Successive replacements in a minibinder against a Planococcus protein

The target was a DUF3006 domain-containing protein from Planococcus, possibly a single domain of it.

Target sequence: MKGILDRIEDDLYAVILVEEEGLELILPANRLPAGSTINSWFNIDAEDGQLAVTLDYETSFIKTKQAEEIMARLRKQKKGSRFKRE

Starting binder sequence: GISDAEFRAAFREMEAIVRAGSPDAWEQLLELARRLARRFEPEDFPRFRREYRRWRRETGEDDDDLDMAFALLTILIHLLKKQ

Predicted starting complex, target first:
């Protein structure tokens, strides 16, 4: 399953949202993969009695690109697109 | 539904499983999840999380292994209820 780091609470608990399941998980922040930040995406696997949380760099990259595209559209308020060099 | 006292009993059982570290800890945790799932409703998850964090503040220091077990328990209950 996939989750997103929503927030850190009490400097101890990572709150991860698993939106496809409608589930909110709390994890120790110290167990997050190195490089985790707010809005990082994770693969979450519960197999063989273990909970594995790994960074999903591909999903994080895609979501960042989508957000940038949305912001670019919002900045374009009048007619016509323009090529800009500055 | 499930009372806060019953949640706390479940947290203590989970802690005992984690502390014992036996080879069948997975089976024990899954059985705990099955017992909880029979009475658990989707509306109980927010209170389950809140009560766990309250219990942890009352009982001790940081314990990442226990917190990971709680996350796993939450997932197991969710998956069992989804069926």

None of these binders was made or tested, and all structures and binding effects are computed predictions.

Trial 1 made the replacement R56I in the binder's third helix, where the arginine only grazed target Y13. Computed binding went down, and the starting design remained the baseline. Isoleucine made the same marginal contact, so the contacts do not explain the drop. One possibility is that a positive charge helped near this acid-rich target.

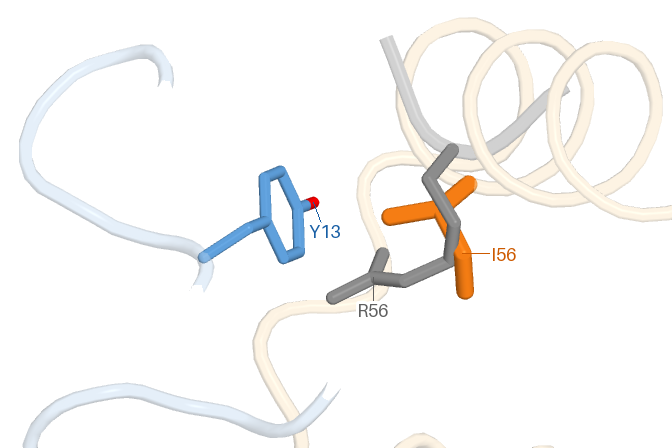
R56I beside target Y13, with the old side chain gray, the new one orange and target residues blue, as in all close-ups. Here and below, any dashes link polar atoms that lie close in one sampled model; some don't hold up in repeat predictions, and the text doesn't count them.

Trial 2 combined M68D+A71V in the fourth helix. M68 had rested against target P28, R31 and L51, and A71 against target L27. The pair scored far below the baseline, and the complex could not be modelled reliably. A charge among nonpolar groups or a branched side chain in a tight space could each have been responsible.

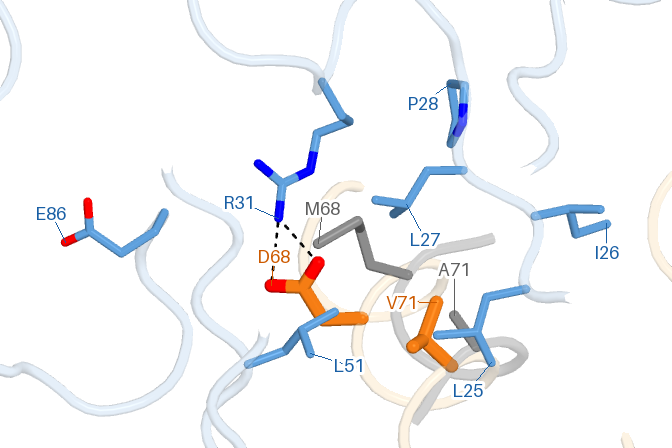
M68D+A71V with target L25, I26, L27, P28, R31 and L51.

Trial 3 tested A71K alone, at the alanine next to target L27. This binder was predicted to bind far more weakly, again without a dependable placement on the target. A long, charged lysine probably could not fit where a methyl group had met a hydrophobic surface.

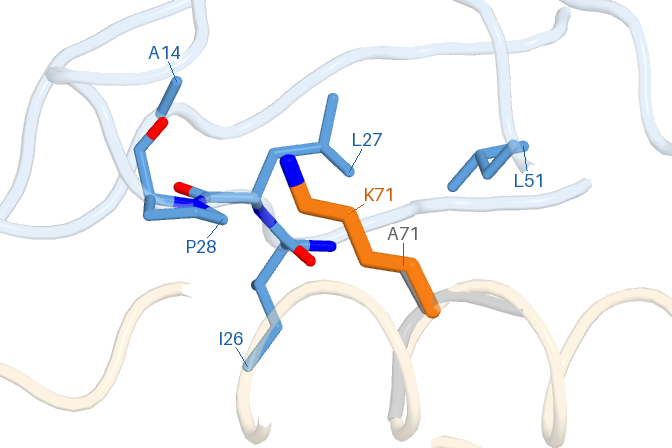
A71K laid onto the earlier design's pose, with target A14, I26, L27, P28 and L51.

Trial 4 was R53N+F70W. R53, in the third helix, had lain against target E9, Y13 and I26 and formed salt bridges with E9 and D10. F70, in the fourth, had also touched target I26. Computed binding fell steeply. No trustworthy arrangement emerged, and the effects of the shorter asparagine and the bulkier tryptophan could not be separated.

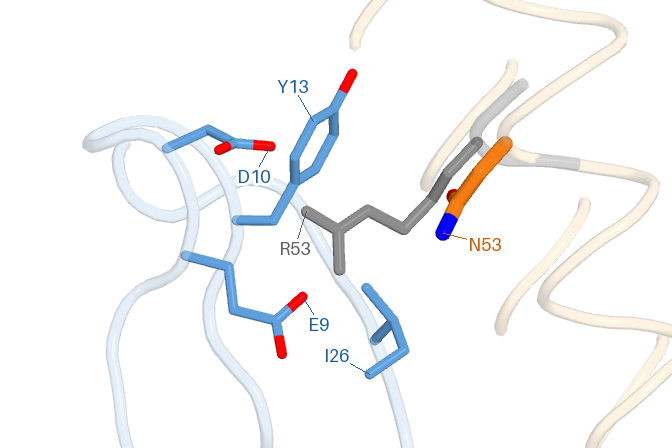
R53N from R53N+F70W, with target E9, D10, Y13 and I26.

In trial 5, R53L replaced that arginine, with its salt bridges and its contacts to target Y13 and I26, by a nonpolar residue. It scored about level with the baseline and was not kept. Leucine gave up the salt bridges but still covered Y13 and I26, while binder R49 gained a contact with target I26. Nonpolar packing apparently could make up for the lost charge pairs.

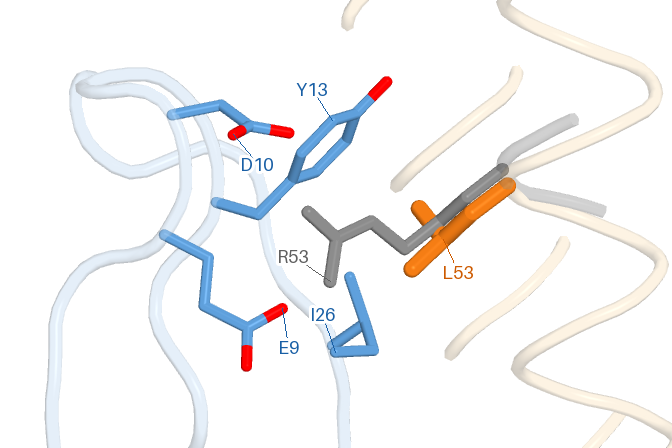
R53L with target E9, D10, Y13 and I26.

Trial 6, R53Y, put an aromatic ring in place of the same arginine between target E9, D10, Y13 and I26. The result scored far below the baseline. Tyrosine retained only the Y13 contact, and binder F70 and A71 lost their contacts with target I26 and L27. The rigid ring may have disturbed how the neighboring helix sat.

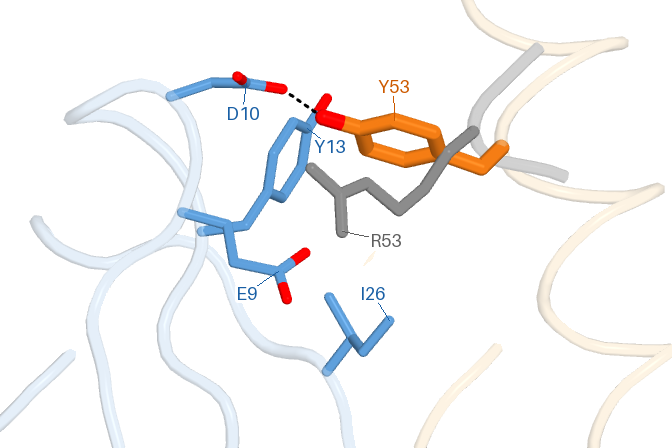
R53Y with target E9, D10, Y13 and I26.

Trial 7 paired R53M+L72I, changing the salt-bridging arginine and a fourth-helix leucine that only brushed target A46, G49 and L51. The pair was predicted to bind more weakly. Methionine touched target E9, Y13 and I26 without salt bridges, and isoleucine met target Q50 and L51. However, binder R49 came close to the like-charged target R7, and binder A71 and I75 lost packing. Either replacement could have caused these shifts.

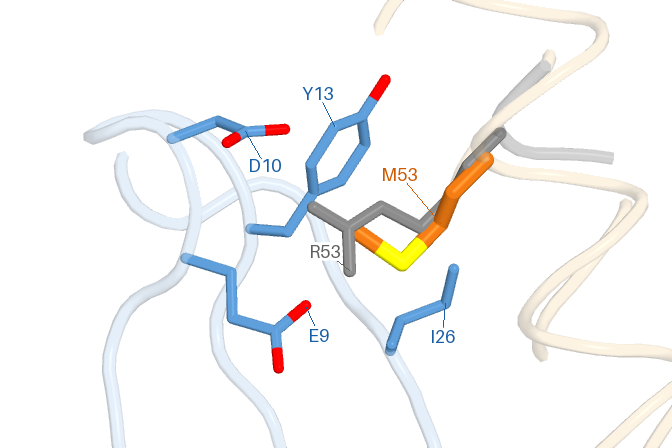
R53M from R53M+L72I, with target E9, D10, Y13 and I26.

Trial 8 made R56D, at the arginine lightly touching target Y13. Computed binding went down sharply. Aspartate formed a hydrogen bond with Y13, but binder A71 lost its contact with target L27. Removing the charge in trial 1 had been costly and reversing it was more so, which suggests an electrostatic role for R56, perhaps toward target E9 and D10.

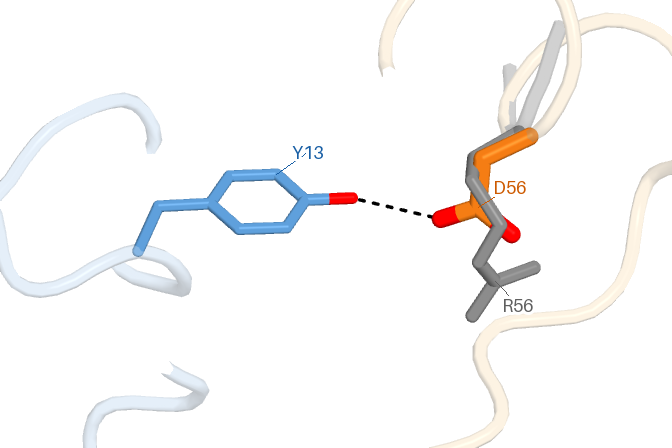
R56D beside target Y13.

Trial 9 introduced L72Y, where leucine had made only glancing contact with target A46, G49 and L51. It scored above the baseline and became the new one. Tyrosine settled against all three residues and formed a hydrogen bond to the G49 backbone. The longer side chain probably filled space that leucine had left open, while offering a polar tip to an exposed loop.

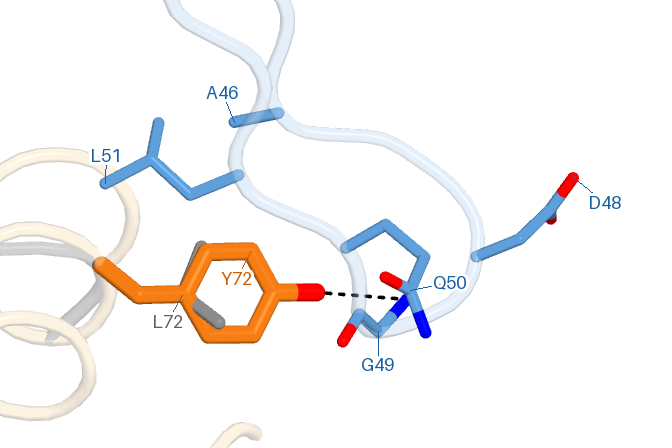
L72Y with target A46, D48, G49, Q50 and L51.

Trial 10, W26G, removed a second-helix tryptophan that had leaned on target G49. Computed binding went up, and the baseline now carried W26G+L72Y. Glycine hardly reached G49, and no new contact accounted for the gain. The tryptophan may have crowded the loop that binder Y72 now engaged.

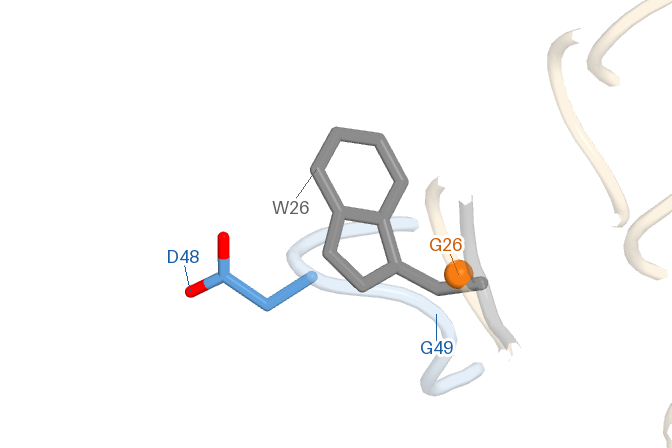
W26G with target D48 and G49.

Trial 11 tested D65T+D67H in the fourth helix. D65 had formed a salt bridge with target R31, and D67 had lain against target Y13 and P28. This variant was predicted to bind much more weakly. Histidine kept both contacts, but threonine scarcely reached R31. Binder R49 also lost its hydrogen bond to the target E24 backbone, and binder F70 left target I26. The missing salt bridge was a plausible cause, though this trial did not isolate it.

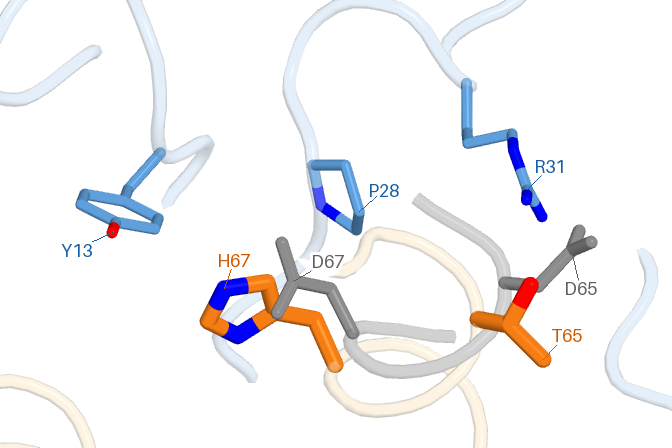
D65T+D67H with target Y13, P28 and R31.

Trial 12 made R39K in the second helix, at a residue with no lasting target contact. Computed binding was essentially unchanged, and the baseline stayed as it was. Lysine also stayed clear of the target, and exchanging one positive residue for another there presumably mattered little.

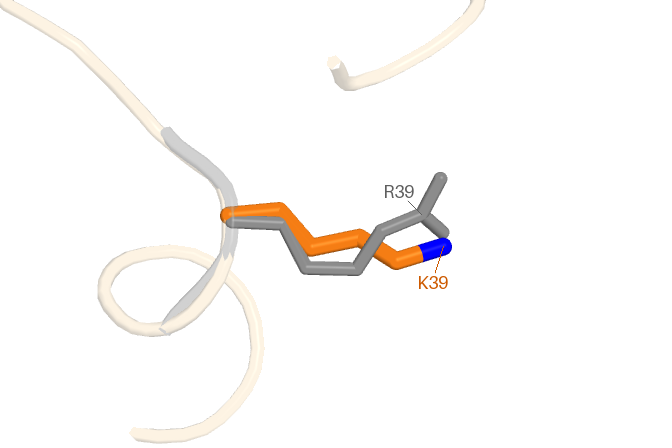
R39K, with no target residue near enough to be drawn.

Trial 13 combined D67E+A71S. D67 had touched target Y13 and P28, while A71 in this baseline sat loosely against target L25, I26, L27 and L51. The variant scored far below the baseline. Serine touched L25 and I26 and hydrogen-bonded to the I26 backbone, but glutamate only skimmed I26. The whole binder shifted, and its R49 lost its hold on target E24. The new hydrogen bond seems not to have repaid that disruption, whichever replacement caused it.

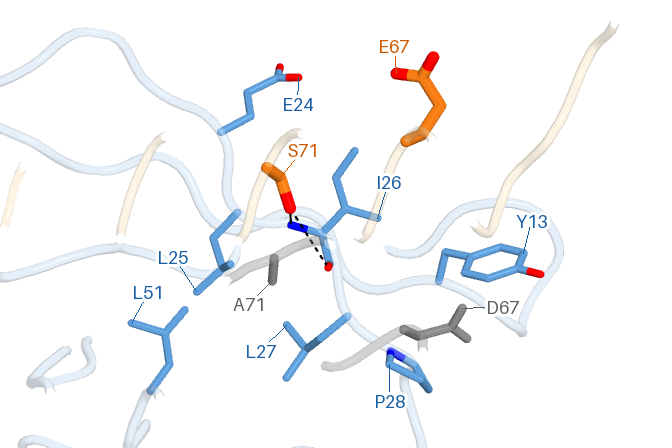
D67E+A71S with target Y13, E24, L25, I26, L27, P28 and L51.

Trial 14 was D65H+M68D, replacing the aspartate paired with target R31 and the methionine against target P28, R31 and L51. Computed binding dropped far, and the binder's position was left uncertain. An acid at 68 evidently did not rescue the loss of the one at 65. Both trials containing M68D ended this way, although neither tested it alone.

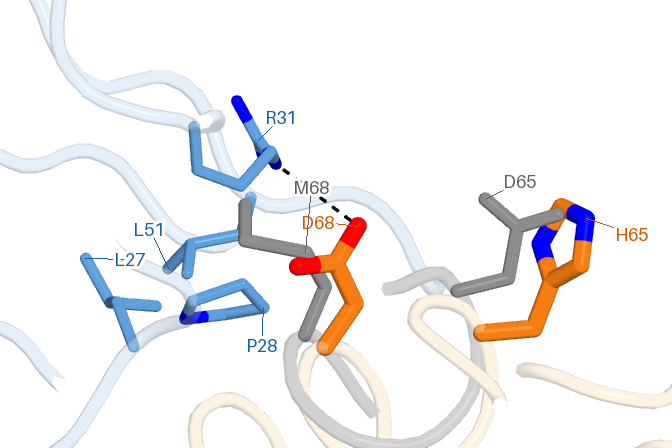
D65H+M68D with target L27, P28, R31 and L51.

Trial 15 changed only the salt-bridge partner of target R31, with D65Y. The binder was predicted to bind far more weakly. Tyrosine made little contact with R31, and a new hydrogen bond from binder D64 to target N30 did not compensate. Together with trials 11 and 14, this pointed to a need for negative charge at 65.

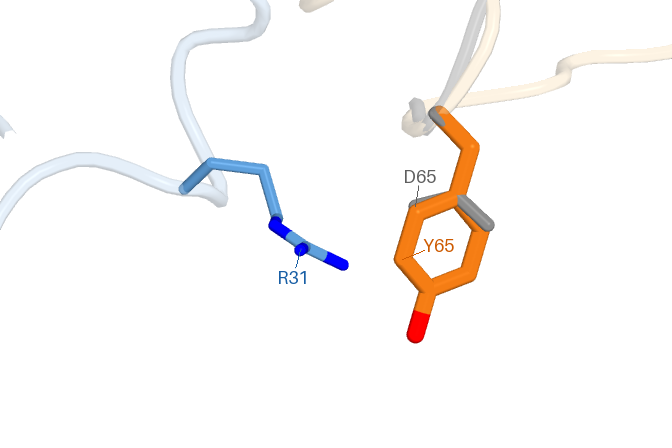
D65Y beside target R31.

Trial 16 joined R53Y+K82Y. R53 had formed salt bridges with target E9 and D10 beside Y13 and I26, and K82, at the end of the fourth helix, had formed one with target E21. The pair scored below the baseline. Y53 touched target Y13 and I26, Y82 only grazed E21, and binder F70 again lost target I26. Giving up charge pairs at both sites may have contributed, but the share of K82Y was unknown.

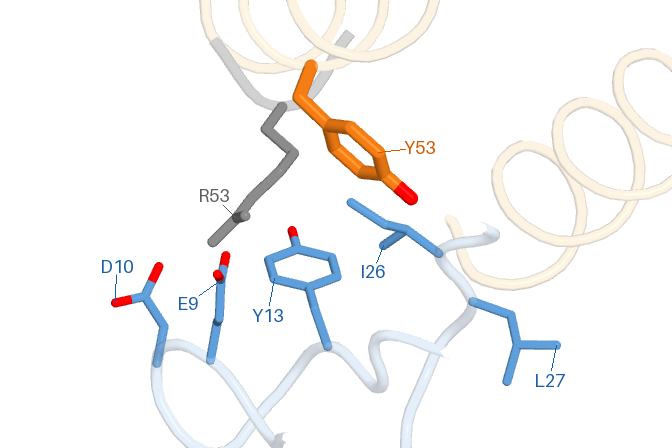
R53Y from R53Y+K82Y, with target E9, D10, Y13, I26 and L27.

Trial 17 made D64S+L79R in the fourth helix. D64 had rested against target P28 and R31, and L79 had no consistent target contact. Computed binding went up, and both replacements entered the baseline. Serine kept the old contacts and added a hydrogen bond to R31, while arginine reached the backbone of target A46 with another. Either bond might explain the gain, as might a more positive binder facing an acidic target.

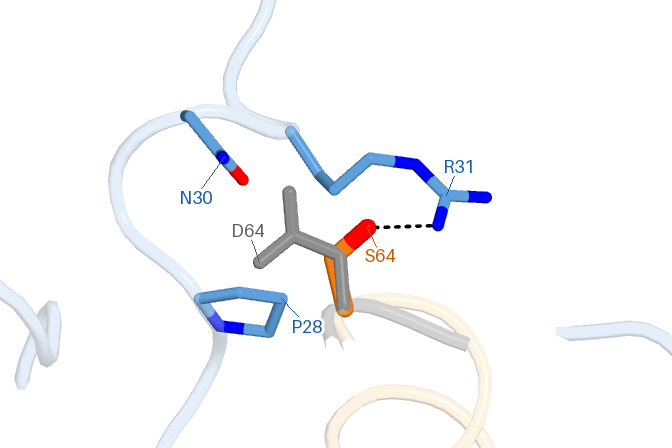
D64S from D64S+L79R, with target P28, N30 and R31.

Trial 18, R53A, cut back the arginine that spanned target E9, D10, Y13 and I26. It scored below the baseline. Alanine kept only a faint contact with Y13. Binder R49 picked up target I26 and binder R57 formed a salt bridge with target D10, which perhaps softened the loss of both packing and charge.

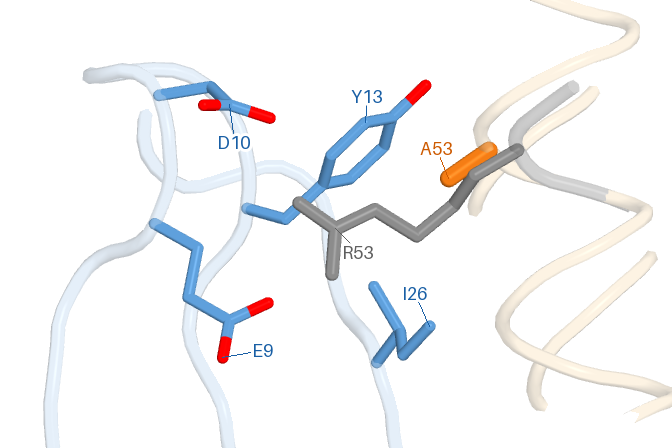
R53A with target E9, D10, Y13 and I26.

Trial 19 tested R53N alone, again replacing the arginine at target E9, D10, Y13 and I26. Computed binding went down a long way. Asparagine held no persistent contact, binder R49 lost its hydrogen bond to target E24, and binder D67 and F70 lost target Y13 and I26, respectively. A short polar side chain seemed to offer neither arginine's charge nor leucine's nonpolar surface.

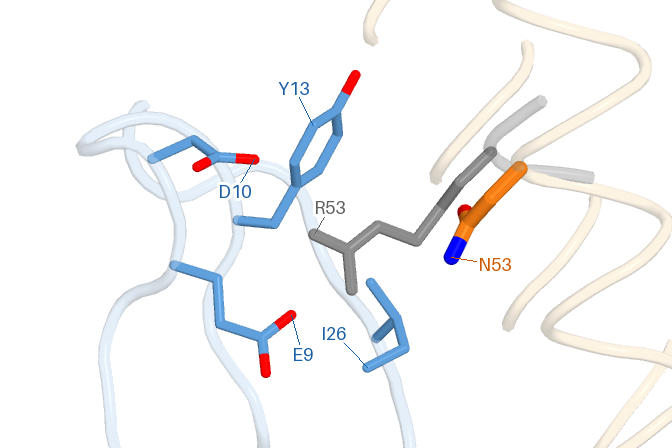
R53N with target E9, D10, Y13 and I26.

The best design overall was the baseline from trial 17, carrying W26G+D64S+L72Y+L79R. It scored far above the starting design, and its interface was predicted with confidence.

Final binder sequence: GISDAEFRAAFREMEAIVRAGSPDAGEQLLELARRLARRFEPEDFPRFRREYRRWRRETGEDDSDLDMAFAYLTILIHRLKKQ

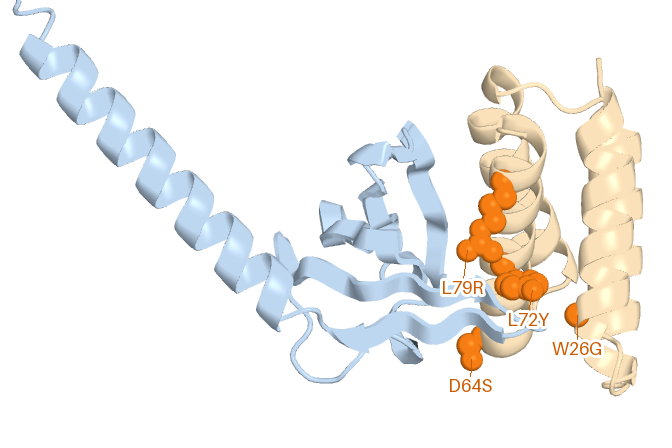
The final complex, with the target pale blue, the binder pale orange and the side chains that differ from the start as orange spheres.

The predictions favored a fourth helix that laid nonpolar side chains across the target's strands. Binder M68 covered target P28 and L51, F70 covered I26, and a small A71 fitted against L27. Binder T74 and I75, neither of them varied, met target L25. Tyrosine was favored at binder 72, where it reached target A46, L51 and the G49 backbone, and alongside it glycine was preferred to tryptophan at binder 26.

Around this core, the predictions favored complementary polar groups. These were aspartate at binder 65 for target R31, and serine at 64 with arginine at 79, tested only together, for target R31 and the A46 backbone. Binder 53 suited arginine, which paired with target E9 and D10 while covering Y13 and I26, and only leucine matched it. Binder R49 held target E24, and binder H78 and K82 held target E21, though none was varied alone.

The predictions argued against lysine at binder 71, against tyrosine, asparagine or alanine at 53, and against giving up the negative charge at 65 or the positive charge at 56. Aspartate at 68 and valine or serine at 71 were also suspect, on the evidence of paired replacements only. New hydrogen bonds accompanied computed gains only when the existing packing and salt bridges stayed in place.